The target is a Crp/Fnr family transcriptional regulator from Sphingobacterium.

Target sequence: MKREKILLTDYLDSIFPLWEKEVPKFMDYIEEIKLETDEPLPSQRGDIYFVSSGAIAKYHKKIPKRYITPGELIMIKFDSKPLFFRALEDSCILLIQRRDLYQLANNYPVTIQLYDQLLARQEQAADFRELVLEMPKAERLEMFRSKFSTIIPLINRTELASYLGVSREYLRRLF

Starting minibinder: SLEQFLKSAYYTIDKSKRGPFGFPIKELMEFQLEQAKKLLAEESDSMSDKEKKELKKAIKELEEALKEMN

Predicted complex (target, then binder):
């Protein structure tokens, strides 16, 4: 098994332990995308992306909404509003395209259940910013650091202030 | 095989009536409809009359299920 797929395999083992027996061809459809620092992810609705290495930022209307690190998914719903994704550093992304996902579901109907588990886990991860914004402003940077300490140097202060819902001046005082 | 395809299509139709779901069931049915129509157009000469009738019925039921989701 290729080294890039080890994190994905571990992820699948944790959410759907029998995935390899139930959806035996799943890994056959995995493609690899390499992104350079600042390169946009050419994302398509219905595709599934998994961060194998590096880090990705998700934006809506130029406001950062989520940071995705190795071992996490990006799933884009068909009814989603326009989104922009950017690599914060050189990154390796695993992809399964939507037509291949439909082929898997057609051959292995349990794929529908697997998809629902993947989506639930991705939605849990996506809620982090909302939790941070519910905290007092003085505690937000520390909460962010508890999860994202390694990517803080990759994020400019204006962007981080926007994520945390504070002014750039306020954020400077917290460092 | 046609038999496995038909089983999958009917499973998906039944699933579409039970919503809600996370999986894009509508888009899967659109994919299945596309494949069924292509199969009928391109491989009908290799099918029995019974198989053609079953495939045409599945196409109709997929179309009806999709119409109800809109």
């Amino acid at each position: 098994m290729k080294r890039e797929k080890i994190l994905l395999t571990d992820y699948l083992d944790s959410i759907f332990p029998l995935w390899e027996k139930e959806v035996p061809k799943f890994m056959d459809y995995i493609e690899e995308i390499k992104l350079e620092t600042d390169e946009p992810l050419p994302s398509q609705r219905g595709d599934i992306y998994f961060v194998s290495s590096g880090a990705i930022a998700k934006y809506h209307k130029k406001i950062p909404k989520r940071y995705i690190t190795p071992g996490e998914l990006i799933m884009i719903k068909f009814d989603s509003k326009p989104l922009f994704f950017r690599a914060l550093e050189d990154s390796c992304i695993l992809l399964i395209q939507r037509r291949d996902l439909y082929q898997l579901a057609n051959n292995y109907p349990v794929t529908i259940q697997l998809y629902d588990q993947l989506l639930a886990r991705q939605e849990q991860a996506a809620d982090f910013r909302e939790l941070v914004l519910e905290m007092p402003k003085a505690e937000r940077l520390e909460m962010f650091r508890s999860k994202f300490s390694t990517i803080i140097p990759l994020i400019n202060r204006t962007e981080l202030a926007s994520y945390l819902g504070v002014s750039r001046e306020y954020l400077r005082r917290l460092f | 095989s046609l038999e496995q395809f038909l089983k999958s299509a009917y499973y998906t139709i039944d699933k579409s009536k039970r919503g809600p779901f996370g999986f894009p069931i509508k888009e899967l049915m659109e994919f299945q409809l596309e494949q069924a129509k292509k199969l009928l157009a391109e491989e009908s000469d290799s099918m029995s009359d019974k198989e053609k009738k079953e495939l045409k019925k599945a196409i109709k039921e997929l179309e009806e299920a999709l119409k109800e989701m809109n």

All structures and binding effects described here were computed, not measured.

## Step 1: F5R+L28R

In the starting design, the first parent, Phe5 rested against the target's Asn106, and Leu28 against its Tyr102, Ala105 and Ile112. Two arginines were predicted to weaken binding sharply, and the parent stayed. No reliable bound structure emerged. Burying a charge in Leu28's largely nonpolar site was a likely cause, though F5R may have contributed.

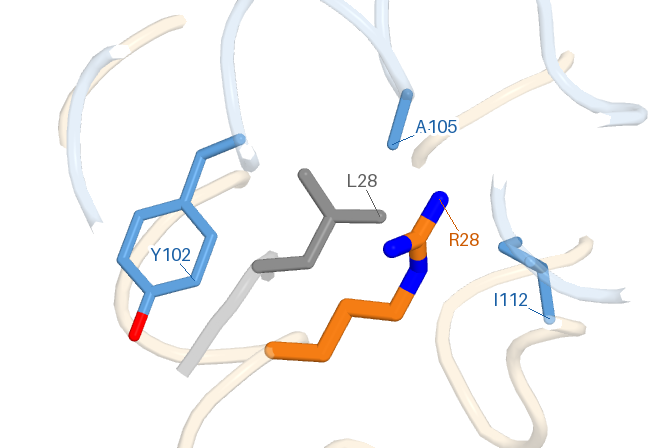
L28R overlaid on the parent's pose, with the old side chain gray, the new one orange, and target Tyr102, Ala105 and Ile112 blue. Here and below, any dashes link polar atoms that lie close in one sampled model; the description keeps to bonds found in a majority of the models.

## Step 2: P20G+G22R+K37E

Gly22, in the binder's loop, made a backbone hydrogen bond to target Asp116; Pro20 and Lys37 had no lasting target contact. The swaps were predicted to boost binding greatly, and this variant became the parent.

Arg22 kept the hydrogen bond, lay against the target's Asp116 and Leu119, and formed a salt bridge with its Glu123. These gains plausibly outweighed repulsion from nearby target Lys77. Gly20 and Glu37 found no partners but could have helped indirectly.

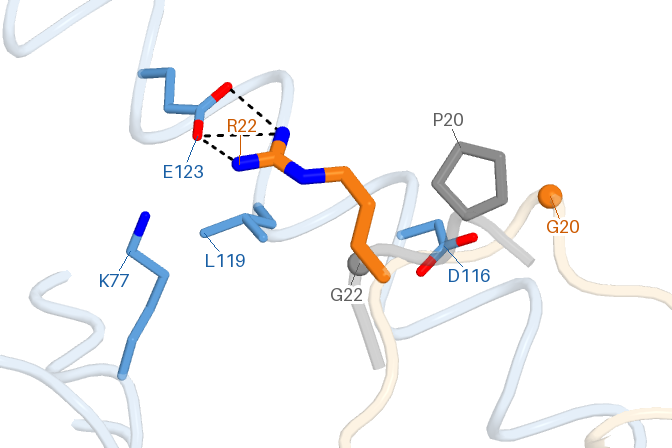
G22R and P20G, with target Lys77, Asp116, Leu119 and Glu123.

## Step 3: Q4T+I25L

The binder's Gln4 had no stable partner, while Ile25, in helix 2, touched target Ile112. Predicted binding was essentially unchanged, so the parent remained. Leu25 met the same residue, as now did the binder's Tyr11 and Leu28. Either branched hydrocarbon apparently suited this spot.

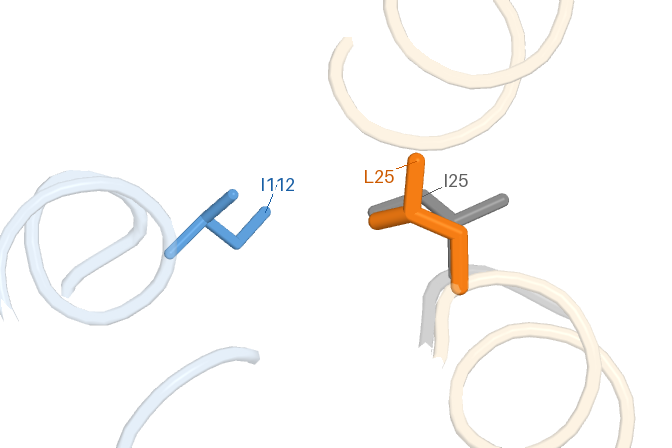
I25L beside target Ile112.

## Step 4: S8N+F23M

Ser8, in the binder's helix 1, hydrogen-bonded to target Asn106. Loop residue Phe23 nestled among the target's Leu101, Tyr102, Ala105, Ile112 and Tyr115, its backbone bonded to Asp116. The pair was predicted to diminish binding and was dropped.

Asn8 kept only the bond to Asn106's backbone and touched target Pro109, while Met23 retained the ring's partners. A flexible chain may have filled this pocket less well than a flat ring, but neither swap was tried alone.

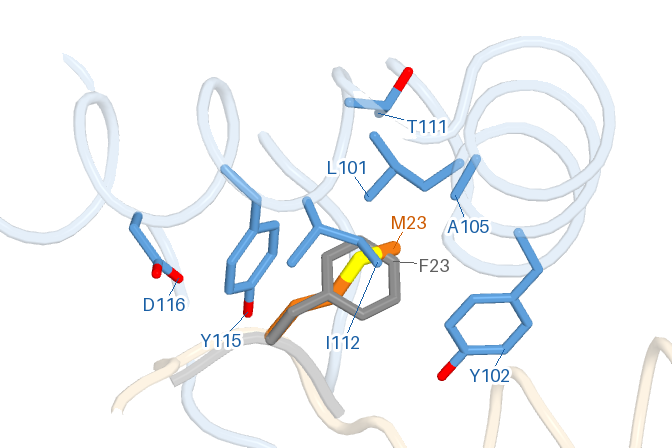
F23M among target Leu101, Tyr102, Ala105, Ile112 and Tyr115.

## Step 5: K15R+F21L+Q32M

The binder's Lys15 grazed target Gln113, Phe21 brushed target Ile112 and Asp116, and Gln32 hydrogen-bonded to target Asn106. Binding was predicted to weaken, leaving the parent in place. Arg15 made no lasting contact, Leu21 leaned on Ile112, and binder Phe23 lost target Tyr102. Met32 touched Asn106 without the hydrogen bond, possibly leaving that amide less well satisfied.

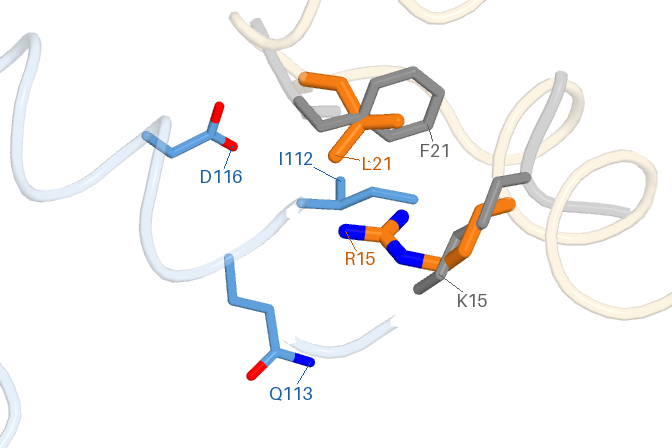
F21L and K15R, with target Ile112, Gln113 and Asp116.

## Step 6: Q4T+S8G

On the binder, Gln4 was free of the target, whereas Ser8 both packed against and hydrogen-bonded to target Asn106. Together the swaps were predicted to strengthen binding, and both were carried forward.

Thr4 reached target Asn107, Gly8 only skimmed Asn106, and binder Tyr11 gained contact with target Ile112. Losing a side chain may have let helix 1 settle more comfortably, despite the lost hydrogen bonds. Q4T had brought no evident gain in step 3, which pointed toward glycine without isolating it.

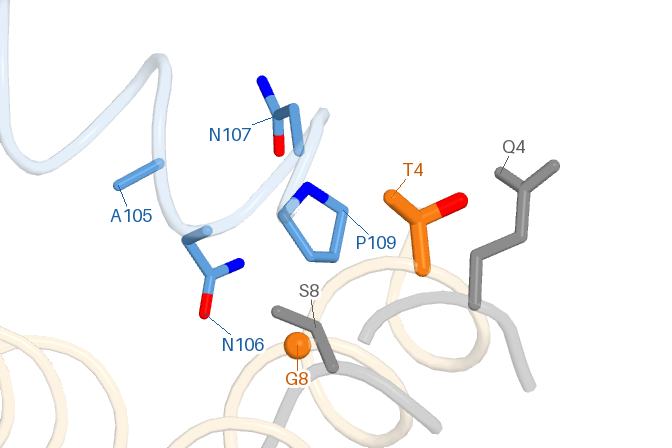
S8G and Q4T, with target Ala105, Asn106, Asn107 and Pro109.

## Step 7: L2V+K15A

Neither Leu2 nor Lys15, both in the binder's helix 1, held a steady target contact in this parent. Replacing them was predicted to boost binding, giving a new parent. Val2 and Ala15 also stayed clear, although binder Phe21 now packed against target Ile112. Contacts at the swapped positions did not explain the gain.

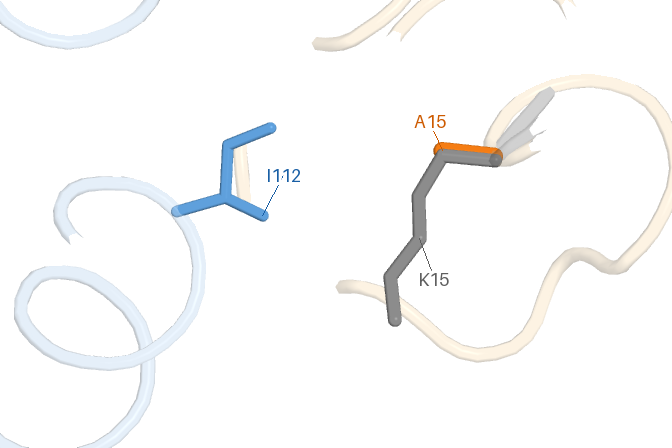
K15A, with target Ile112.

## Step 8: G8T+Y11L+E34T

The binder's Gly8 skimmed target Asn106, Tyr11 covered target Pro109 and Ile112, and Glu34 formed a salt bridge with target Arg99. This combination was predicted to diminish binding greatly and was discarded.

Thr8 bonded to Asn106's backbone and touched Pro109, but Leu11 missed Ile112, Thr34 lost the salt bridge, and binder Pro24 lost target Phe78. Reduced nonpolar coverage, the missing charge pair and crowding at position 8 were all plausible costs.

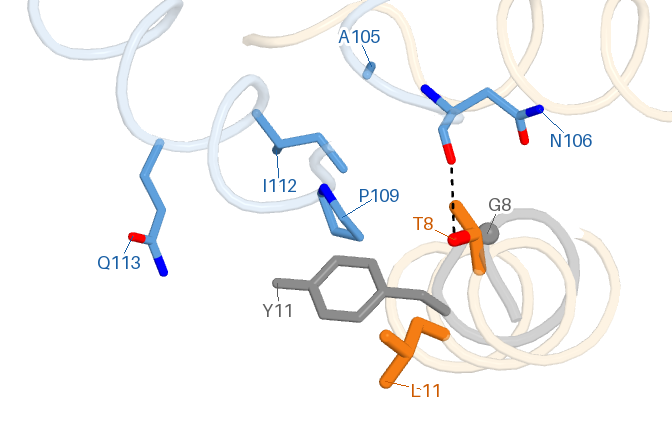
G8T and Y11L, with target Asn106, Pro109 and Ile112.

## Step 9: F5N+E63K

Binder Phe5 made only glancing contact with target Asn106, and Glu63, in helix 3, had no target partner. The swaps left predicted binding about level and were not kept. Asn5 hydrogen-bonded to Asn106 and binder Gln32 packed against it, while binder Pro24 lost target Phe78. Lys63 stayed unengaged. Gains and losses may have cancelled.

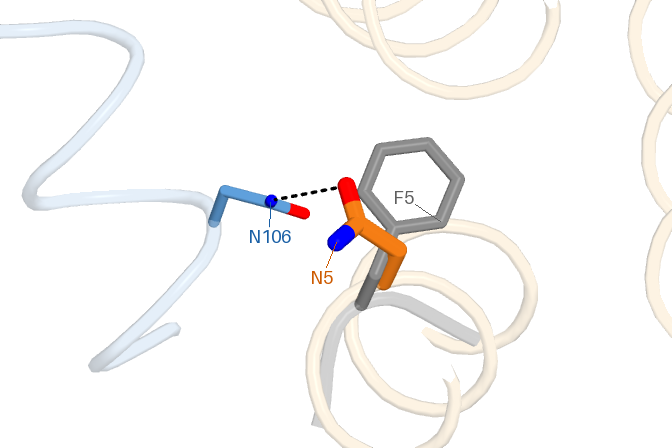
F5N beside target Asn106.

## Step 10: R18Q+K53A

Arg18 in the binder's helix 1 and Lys53 in helix 3 lacked stable target contacts. Predicted binding hardly moved, and the parent stood. Gln18 and Ala53 made none either, suggesting that these two positive charges mattered little to the interface.

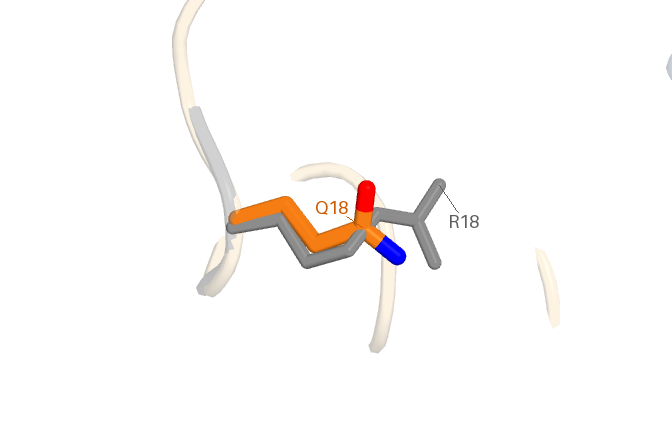
R18Q, with no target residue near enough to draw.

## Step 11: G8A+F21M

The binder's Gly8 lay lightly against target Asn106, and Phe21 rested on target Ile112. These swaps were predicted to weaken binding and were set aside. Ala8 packed against Asn106 and Met21 still met Ile112, so no lost partner explained the result. Perhaps even a methyl group crowded position 8, or methionine covered Ile112 less effectively than a ring.

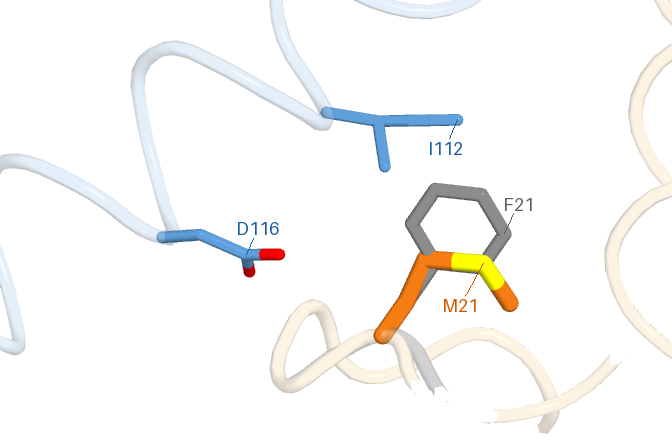
F21M, with target Ile112 and Asp116.

## Step 12: R22L+P24V+L28Q

Binder Arg22 engaged target Asp116, Leu119 and Glu123; Pro24 sat against target Phe78 and Tyr115; Leu28 touched target Tyr102 and Ala105. Binding was predicted to diminish drastically, so the parent was retained. The variant could not be placed with confidence. Leucine could not form arginine's salt bridge, valine may have loosened the loop, and glutamine brought polarity to a nonpolar site.

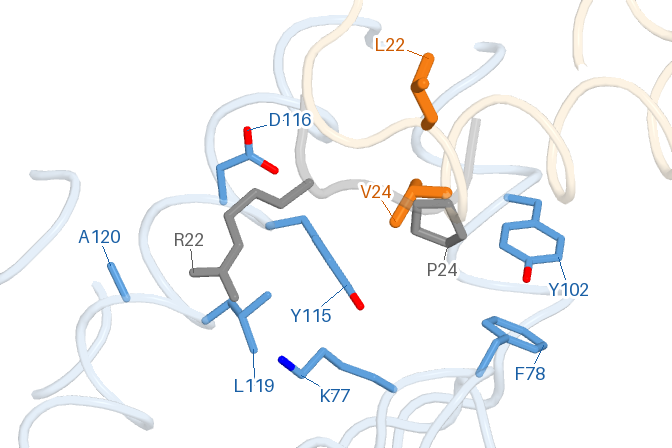
R22L and P24V overlaid on the parent's pose, with target Phe78, Tyr115, Asp116 and Leu119.

## Step 13: G8H+Y11F+R22W

In the parent, Gly8 grazed target Asn106, Tyr11 spanned target Pro109 and Ile112, and Arg22 paired with target Glu123. The three swaps were predicted to weaken binding severely and went no further.

His8 bonded to Asn106's backbone and touched target Asn107 and Pro109. Trp22 kept the backbone bond to target Asp116 and packed there and on Leu119 and Ala120, but the salt bridge vanished. Phe11 missed Ile112, and binder Phe23 lost target Tyr102. Added bulk seemingly could not repay these losses.

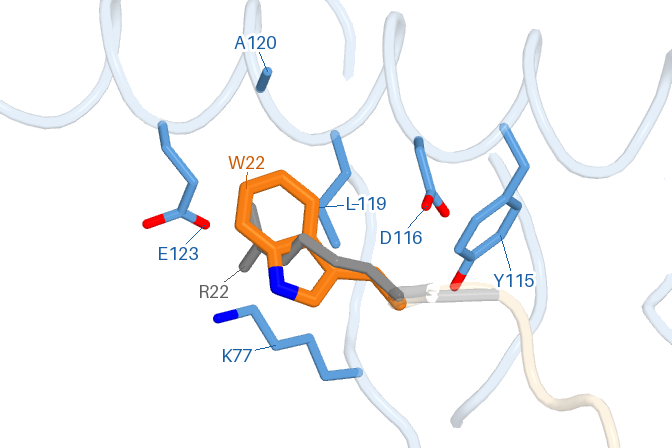
R22W, with target Asp116, Leu119, Ala120 and Glu123.

## Step 14: G8Q+F23Y+Q32H

Binder Phe23 occupied the target's nonpolar pocket, while Gly8 brushed target Asn106 and Gln32 hydrogen-bonded to it. The set was predicted to diminish binding steeply and was rejected. No dependable pose showed the new contacts. Tyrosine's hydroxyl may have been hard to bury, though either other swap could have disturbed the fit around Asn106.

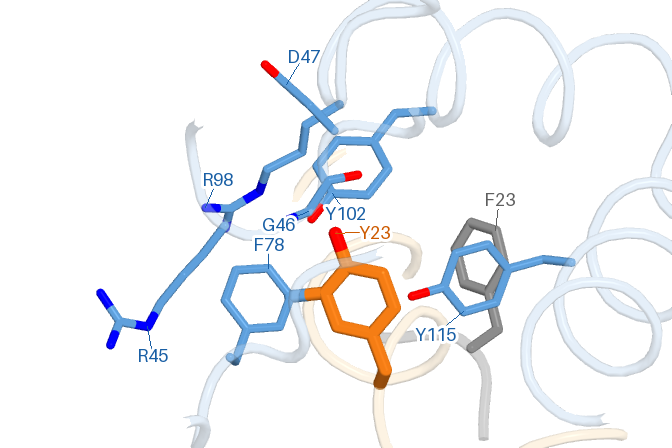
F23Y, with target residues including Phe78, Arg98, Tyr102 and Tyr115.

## Step 15: E3Q+L39M

The binder's Glu3, in helix 1, and Leu39, in helix 2, had no persistent target partners. Binding was predicted to stay much the same, and the parent was kept. Gln3 and Met39 remained off the interface, probably explaining why these mild swaps were tolerated.

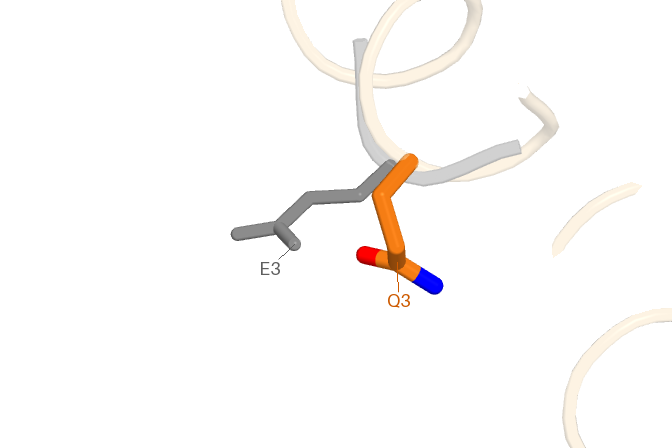
E3Q, with no target residue within drawing range.

## Step 16: G8Q+A9S+P24S

Binder Gly8 and Ala9 just reached target Asn106, and Pro24 lay against the rings of target Phe78 and Tyr115. Swapping all three was predicted to weaken binding greatly, and none was kept. The bound arrangement was uncertain. Serine lacked proline's rigidity and nonpolar surface, and glutamine may have crowded position 8.

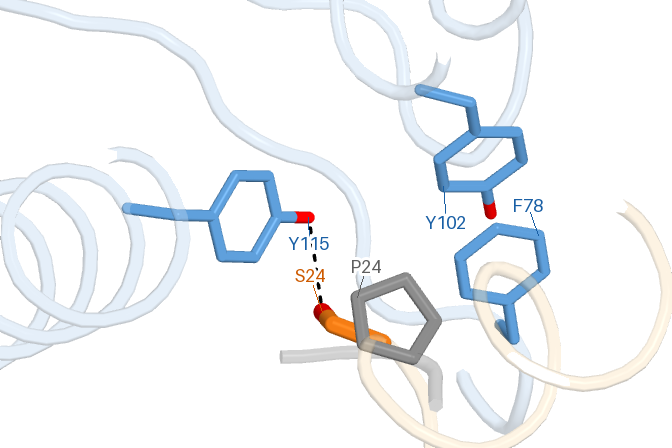
P24S, with target Phe78, Tyr102 and Tyr115.

## Step 17: G8N+A9I+F23S

The binder's Gly8 and Ala9 bordered target Asn106, while Phe23 filled the pocket containing target Leu101 and Tyr115. These swaps were predicted to diminish binding sharply, leaving the parent unchanged. No trustworthy pose resulted. Small, polar serine probably left the pocket underfilled, and larger residues on helix 1 may have added strain.

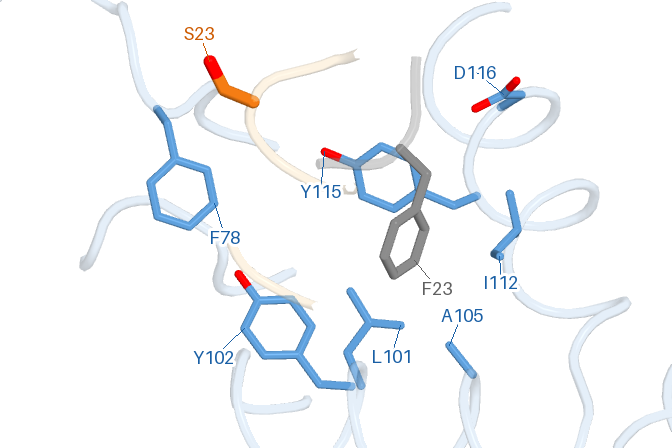
F23S overlaid on the parent's pose, with target Leu101, Tyr102, Ala105, Ile112 and Tyr115.

## The design and its lessons

The best design came from step 7 and carried L2V+Q4T+S8G+K15A+P20G+G22R+K37E. Together these swaps were predicted to strengthen binding greatly over the start, with a confidently modelled interface.

Final sequence: SVETFLKGAYYTIDASKRGGFRFPIKELMEFQLEQAEKLLAEESDSMSDKEKKELKKAIKELEEALKEMN

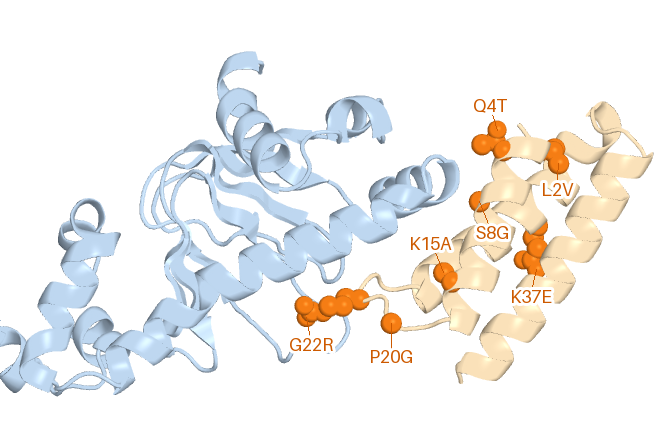
The final complex, with the target pale blue, the binder pale orange, and side chains that differ from the start as orange spheres.

Because swaps always came in groups, preferences at single positions remained inferences. The predictions favored a nonpolar binder core: Phe23 in the pocket of target Leu101, Tyr102, Ala105, Ile112 and Tyr115, flanked by rigid Pro24 and aliphatic Leu28. Aromatic Tyr11 and Phe21, with isoleucine or leucine at 25, covered target Ile112. The binder's Glu27 and Phe31 packed around target Tyr102 but were never varied.

Around that core, the predictions favored matched polar partners: Arg22 for target Glu123, Glu34 for target Arg99, and Gln32 for target Asn106. On helix 1 they favored glycine at 8, alongside Thr4 against target Asn107. They disfavored combinations that added a side chain at binder position 8, replaced Phe23 or Pro24, put a polar or charged residue at 28, or gave up either salt bridge.